An arginine on a loop of the target, PTS sugar transporter subunit IIB, stands out in this site: the starting antibody Fv meets it with a salt bridge, a backbone hydrogen bond and tyrosine rings. All structures and binding changes here are computational predictions, not observations.

Target sequence: MNILLCCSAGMSTSLLVNKMEKAASEEGVNAKIQAVATTEVRNHINDVDVVLLGPQVRYLLNDIRKIGDEKGVPVDTINPMHYGSCNGKEVLKAAIQLIGK

Starting Fv: VH: QVQLVQSGAEVKKPGASVKVSCKAFGYTFTDYGIHWVRQAPGQGLEWVGWIDPYYGYTNYAQKFQGRVTMTRDTSISTAYMELSRLRSDDTAVYYCARLDFDTLALDIWGQGTMVTVSS VL: DIQMTQSPSSVSASVGDRVTIACRASESIAKFLNWYQQRPGKAPQLLIYAVSKLHSGVPSRFSGSGSGTDFTLTINSLQPEDFATYYCQQFLDGLYTFGGGTKLEIK

The predicted pose of the binder on its target:
Amino acid sequence: MNILLCCSAGMSTSLLVNKMEKAASEEGVNAKIQAVATTEVRNHINDVDVVLLGPQVRYLLNDIRKIGDEKGVPVDTINPMHYGSCNGKEVLKAAIQLIGK
Amino acid sequence: QVQLVQSGAEVKKPGASVKVSCKAFGYTFTDYGIHWVRQAPGQGLEWVGWIDPYYGYTNYAQKFQGRVTMTRDTSISTAYMELSRLRSDDTAVYYCARLDFDTLALDIWGQGTMVTVSS
Amino acid sequence: DIQMTQSPSSVSASVGDRVTIACRASESIAKFLNWYQQRPGKAPQLLIYAVSKLHSGVPSRFSGSGSGTDFTLTINSLQPEDFATYYCQQFLDGLYTFGGGTKLEIK
Repeated sequence: MNILLCCSAGMSTSLLVNKMEKAASEEGVNAKIQAVATTEVRNHINDVDVVLLGPQVRYLLNDIRKIGDEKGVPVDTINPMHYGSCNGKEVLKAAIQLIGK
Repeated sequence: QVQLVQSGAEVKKPGASVKVSCKAFGYTFTDYGIHWVRQAPGQGLEWVGWIDPYYGYTNYAQKFQGRVTMTRDTSISTAYMELSRLRSDDTAVYYCARLDFDTLALDIWGQGTMVTVSS
Repeated sequence: DIQMTQSPSSVSASVGDRVTIACRASESIAKFLNWYQQRPGKAPQLLIYAVSKLHSGVPSRFSGSGSGTDFTLTINSLQPEDFATYYCQQFLDGLYTFGGGTKLEIK
């Protein structure tokens, strides 16, 4: 499965990707996790199964969801409690649940 | 100027409740988290919990579960912490602090609110 | 729960000295560690985030290093305004735990 994160290009984003990759490995889940700027979403939308927005860009949810809807890709925000604690396991779980809908 | 301004000192009796306010200035209140940290006299820092002002989600330290409630009023950019069933060992300075989601660090702190619990 | 142990609990040093403060986690916290400075009678202030990244306006004489369980804060060429208590803090998996603090006193 291919998971696209839209966050700022800060330290927290790199840590979250690493934690999600670790959680995927421990769970035996084949996941590719990539973080991009919101302006890059159209360039990736054909190659991903889900888009998750960090708190810094959640004001763009409706705009990014329109892009996702064109290709049948679910888009949602990351639970800020999980983002703020860098909880890669819960973010991965949320991504999997969105893909299964 | 970016700052957090807290309500004034409180004196309470055991068994009472206290509600401390934390007003944000100079930034978009709902873009950052708000943590609460306390410090008993002569002691170190103790994390109480935090709130995301945008959605109102909260997470509390286990020690405070069932006694603490964190809320906010986004129309006045203010966070609140209420601690109930006070006891003498709740005497402390209570700080609010802003969580920057980009760094996951507490980058702006309020001036602190002294809460004294005495018979 | 993750325990954070700071050492020493206090240190005396002279202006111009190099001072190192240690912080140890009871289990690996990777790079999920911040440092705060608290001057007497003041609120804490962010000093370093993500182990080694200086917060805006922090002088370059401050540095942080480490990973996993063992972390250090170093002050090169100690200045009079560095008299404070220093706290490390971890934030792994929604737990925000501070170390006990290290009080830096100037001789």

Numbering is sequential along each chain, not by an antibody scheme. The arginine, target R58, is held by heavy-chain T30, D52, Y54 and Y55. CDR-H3 reaches target S12, P55 and Q56, while the light chain faces the helix bearing target M11, L15 and K19.

## Mutant 1

The swap is heavy-chain F101->Y in CDR-H3. The phenylalanine lies against target P55, Q56, Y83 and G84, and its backbone hydrogen-bonds to target S12. The predicted result is a gain in affinity, and this mutant becomes the incumbent.

Tyrosine keeps those contacts, and the backbone of light-chain G94 gains a hydrogen bond to target S85. The hydroxyl may suit these partly polar surroundings, but no new contact of its own explains the gain.

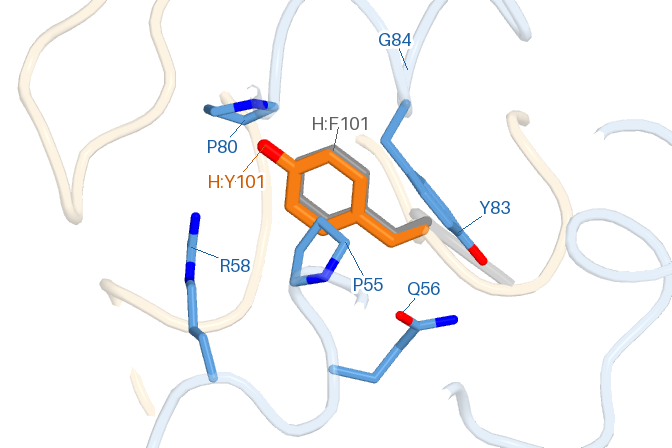
Heavy-chain F101->Y, with the old side chain gray, the new one orange, and target P55, Q56, R58, P80, Y83 and G84 blue. The close-ups each come from a single predicted structure, whose polar contacts are dashed; the discussion ignores those that don't recur across predictions.

## Mutant 2

Light-chain A50->V enlarges a CDR-L2 residue that rests on target M11. Set against the incumbent, the mutant is indistinguishable in modelled binding and is not kept.

Valine reaches target L15 as well as M11, but the extra hydrophobic contact apparently adds little.

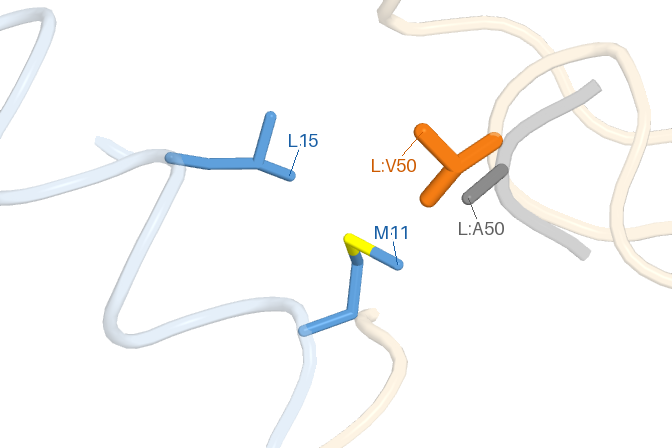
Light-chain A50->V beside target M11 and L15.

## Mutant 3

Light-chain L92->Y replaces a CDR-L3 leucine that only grazes target K19 and S85. When it is introduced, predicted binding improves, and the swap is carried forward.

Tyrosine lies along target K19, hydrogen-bonds to it through the backbone, and also bonds to target K22. Light-chain F91 gains contact with target L15, while light-chain D93 and G94 lose backbone bonds to target S85 and heavy-chain Y101 leaves target G84. A side chain able to hydrogen-bond probably suits these lysines better than leucine does.

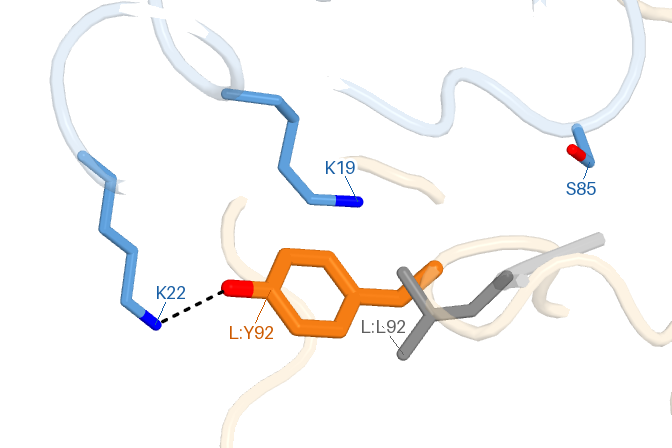
Light-chain L92->Y with target K19, K22 and S85.

## Mutant 4

Light-chain G94->T adds a side chain in CDR-L3, where glycine brushes target S85. With it in place, the Fv is expected to bind about the same, so the incumbent stays.

Threonine only skims target S85 and N87. Light-chain Y49 replaces light-chain K53 against target M11, and heavy-chain Y101 regains target G84. The added side chain seems to find no firm partner.

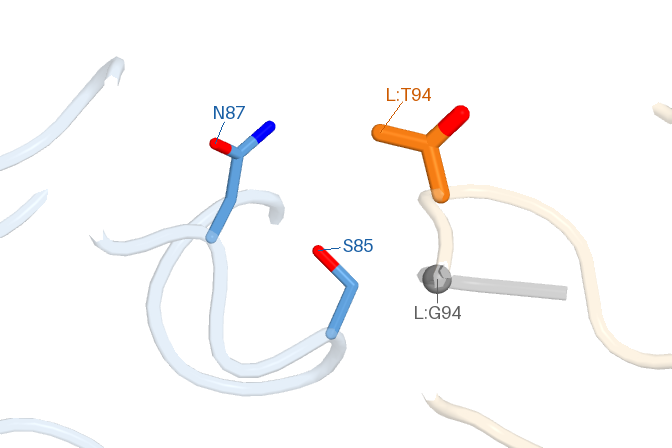
Light-chain G94->T near target S85 and N87.

## Mutant 5

Light-chain F32->I removes a CDR-L1 ring that contacts target L15, K19 and C86. Predicted affinity is at parity, and the incumbent stands.

Isoleucine retains only target C86. Light-chain F91 shifts from target L15 to S85, and backbone bonds from heavy-chain D102 to target M11 and from light-chain Y92 to target K19 disappear. Either the ring contributes less than its contacts suggest, or repacking compensates.

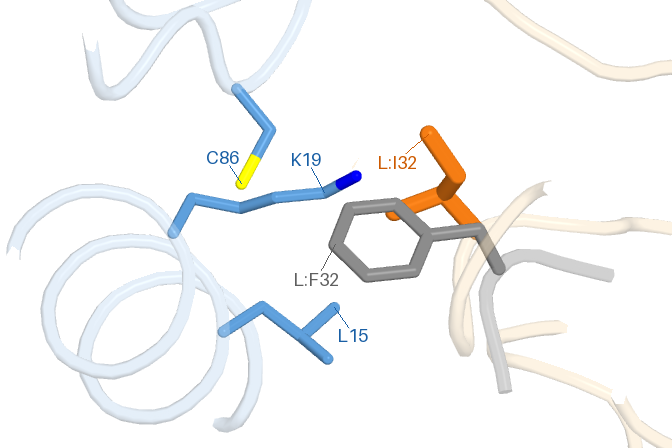
Light-chain F32->I with target L15, K19 and C86.

## Mutant 6

Heavy-chain W50->V shrinks a CDR-H2 residue spanning target P80, M81 and G84. Compared with the incumbent, computed binding is much the same, and tryptophan stays.

Valine touches just target M81, and heavy-chain D52 loses its salt bridge to target R58. Meanwhile heavy-chain L99 and Y101 settle against target G84, and heavy-chain L104 against target C86. This CDR-H3 packing may offset the losses.

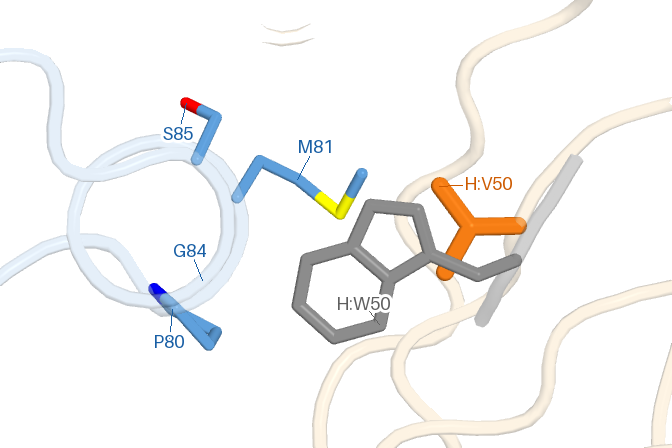
Heavy-chain W50->V with target P80, M81, G84 and S85.

## Mutant 7

Light-chain Y96->T alters the CDR-L3 tyrosine that hydrogen-bonds to the backbone of target G84. Introducing it weakens predicted binding greatly, and it is dropped.

The mutant cannot be placed reliably on the target, so its contacts are unknown. Threonine also has a hydroxyl, but is probably too short to reach that backbone or fill the ring's space.

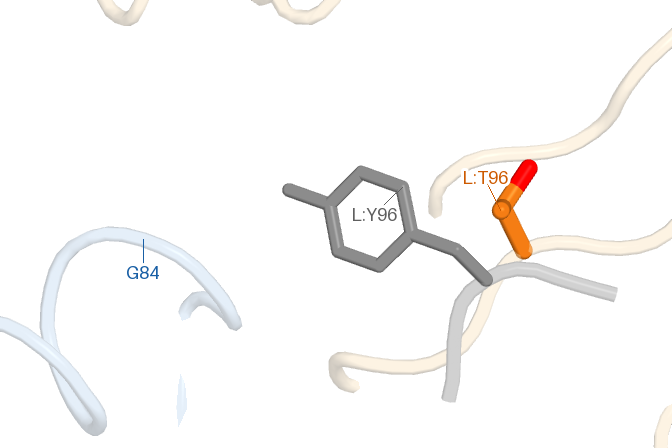
Light-chain Y96->T with target G84.

## Mutant 8

Light-chain F91->L changes a CDR-L3 ring that sits against target L15. With leucine in place, the Fv is expected to bind worse, and the incumbent remains.

Leucine loses target L15 and makes only glancing contact with G84 and S85. Hydrophobic character alone seems insufficient without the ring's reach.

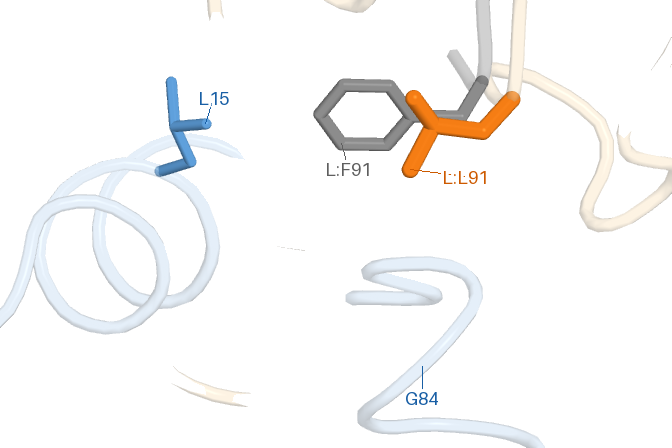
Light-chain F91->L with target L15 and G84.

## Mutant 9

Heavy-chain Y101->H replaces the tyrosine lying against target P55, Q56 and Y83, with its backbone bonded to target S12. The prediction is a large loss of affinity, so tyrosine is retained.

No dependable bound structure emerges. One inference is that the smaller, more polar imidazole cannot supply the packing that phenylalanine and tyrosine both provide.

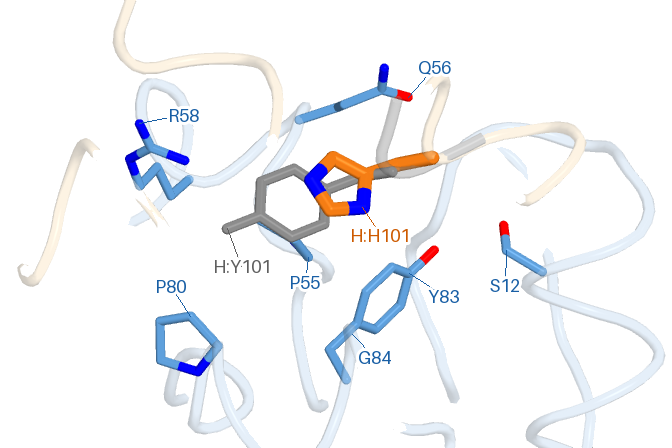
Heavy-chain Y101->H among target S12, P55, Q56, Y83 and G84.

## Mutant 10

Light-chain F32->P again replaces the ring touching target L15, K19 and C86. Set beside the incumbent, the mutant shows equivalent modelled binding and is not adopted.

Proline keeps only target L15, and light-chain Y92 loses its hold on target K19. As with isoleucine, heavy-chain Y101 gains target G84 and light-chain F91 gains target S85. Tolerance of such different replacements suggests that the ring is dispensable.

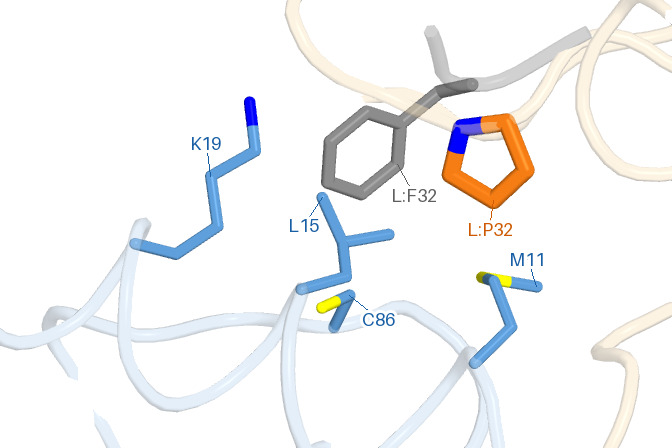
Light-chain F32->P with target M11, L15, K19 and C86.

## Mutant 11

Light-chain F32->A/Y92->S trims both rings. The phenylalanine contacts target L15, K19 and C86, and the tyrosine engages target K19 and K22. When the pair is introduced, predicted binding improves, giving a new incumbent.

Alanine scarcely reaches target L15, serine hydrogen-bonds to target K19, and heavy-chain L104 gains target C86. Less bulk may let the loops seat more comfortably while the lysine keeps a polar partner. Neither swap is tested alone, so the credit belongs to the pair.

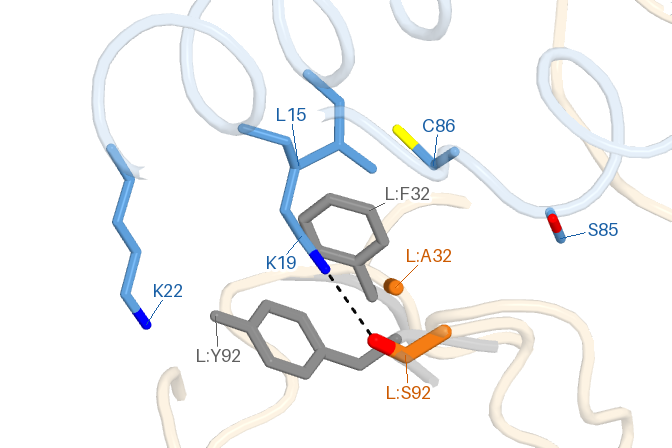
Light-chain F32->A/Y92->S with target L15, K19, K22, S85 and C86.

## Mutant 12

Heavy-chain Y101->F/light-chain S92->L restores the starting residues at both positions. In the incumbent, the tyrosine contacts target S12, P55, Q56, Y83 and G84, and the serine bonds to target K19. With both swaps in place, the Fv is expected to bind far worse, and neither is kept.

Phenylalanine keeps those contacts except target G84. Leucine cannot replace serine's hydrogen bond, and heavy-chain L104 loses target C86. Mutants 1 and 3 suggest that both positions contribute, though their shares cannot be separated.

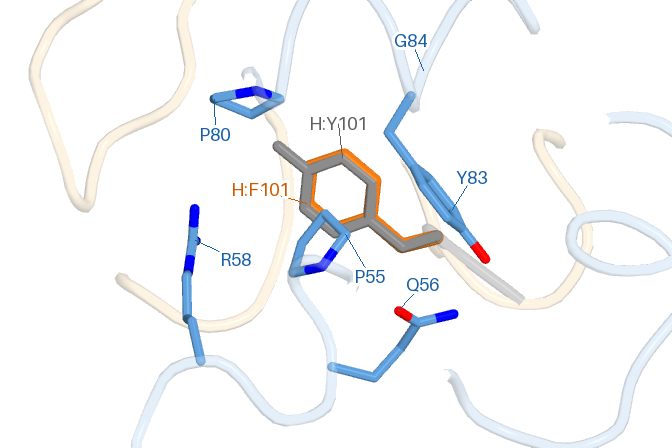
Heavy-chain Y101->F with target P55, Q56, Y83 and G84.

## Mutant 13

Light-chain A30->D/L95->T changes a CDR-L1 alanine that grazes target L15 and K19, and a CDR-L3 leucine with no consistent target contact. Computed affinity shows a gain, and both swaps join the incumbent.

Aspartate rests against target L15, and threonine lightly touches target S85. A negative charge near target K19 could help, but the aspartate forms no salt bridge here. The contacts do not clearly explain the gain or assign it to either swap.

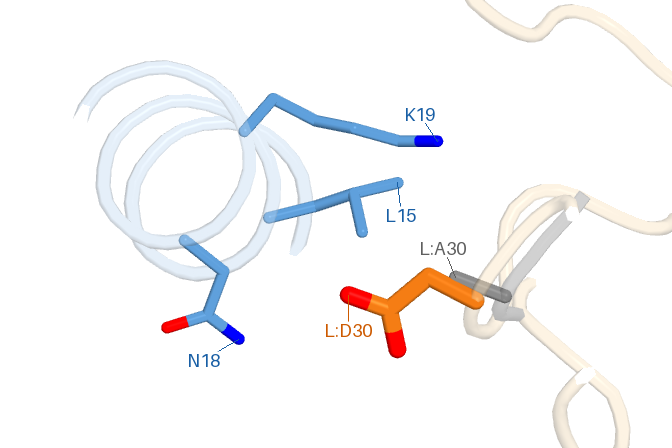
Light-chain A30->D with target L15, N18 and K19.

## Mutant 14

Light-chain A32->M/F91->L replaces an alanine at the fringe of target L15 and a ring lying against target L15 and C86. Against the incumbent, predicted binding is inferior, and the pair is set aside.

Methionine takes over target L15 and C86, while leucine merely brushes G84 and S85. Light-chain D30 trades target L15 for a salt bridge to K19, light-chain S92 loses its bond to that lysine, and heavy-chain L104 leaves target C86. Given mutant 8, the missing ring is a likely cause, and methionine does not make up for it.

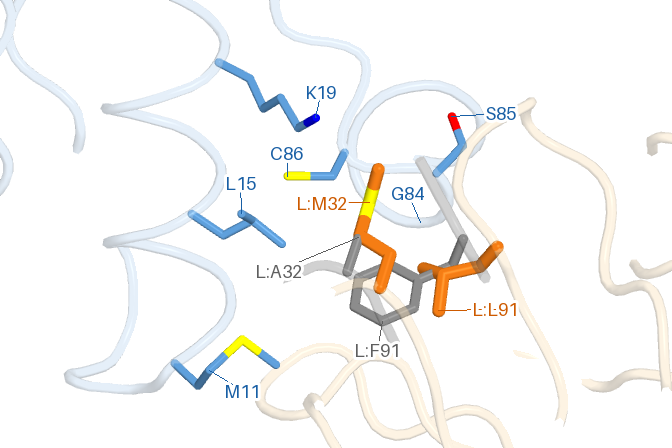
Light-chain A32->M/F91->L with target M11, L15, K19, G84, S85 and C86.

## Mutant 15

The swaps are heavy-chain Y55->W/light-chain S92->E. The CDR-H2 tyrosine lies against target R58 and P80 and hydrogen-bonds to T77, while the serine bonds to target K19. Introducing them weakens modelled binding, so the incumbent holds.

Tryptophan touches target R58 and T77 but loses the hydrogen bond and the P80 contact. Glutamate and light-chain D30 both form salt bridges to target K19, while light-chain D93 and G94 lose backbone bonds to target S85, which the incumbent has regained. The charge pairs apparently do not repay these losses, though neither swap can be singled out.

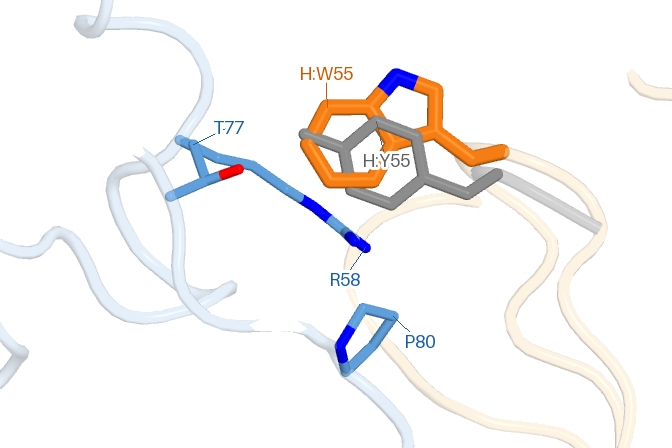
Heavy-chain Y55->W with target R58, T77 and P80.

## The resulting design

The best design is mutant 13, predicted to bind far better than the start through a confidently modelled interface. Relative to the start, it carries heavy-chain F101->Y and light-chain A30->D/F32->A/L92->S/L95->T.

Final Fv: VH: QVQLVQSGAEVKKPGASVKVSCKAFGYTFTDYGIHWVRQAPGQGLEWVGWIDPYYGYTNYAQKFQGRVTMTRDTSISTAYMELSRLRSDDTAVYYCARLDYDTLALDIWGQGTMVTVSS VL: DIQMTQSPSSVSASVGDRVTIACRASESIDKALNWYQQRPGKAPQLLIYAVSKLHSGVPSRFSGSGSGTDFTLTINSLQPEDFATYYCQQFSDGTYTFGGGTKLEIK

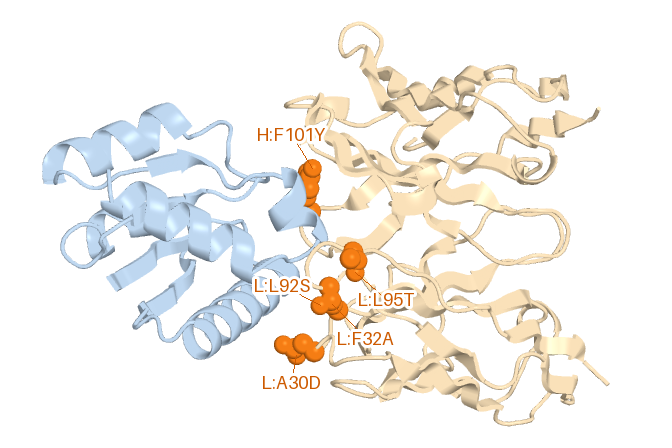
The whole final complex, with the target pale blue, the Fv pale orange, and side chains that differ from the start as orange spheres.

## What the target wants

The predictions favor aromatic rings in specific places. Against target P55, Q56 and Y83, heavy-chain 101 does best with tyrosine, less well with phenylalanine and poorly with histidine. Light-chain 96 favors a tyrosine that reaches the backbone of target G84, and light-chain 91 a phenylalanine against target L15 and C86.

Near target K19, they favor a neutral hydrogen-bonding residue at light-chain 92, best as serine paired with alanine at light-chain 32. Light-chain D30 and T95 are favored as a pair. Around target R58, the best design retains heavy-chain T30, D52, Y54 and Y55, although none is tested alone. Heavy-chain 50 and light-chain 32, 50 and 94 tolerate the single swaps tried without benefit.

The predictions argue against smaller side chains at heavy-chain 101 and light-chain 91 and 96, against leucine at light-chain 92, and against combining heavy-chain W55 with light-chain E92. Added packing or salt bridges are no assurance of better predicted binding, especially when existing hydrogen bonds are lost in exchange.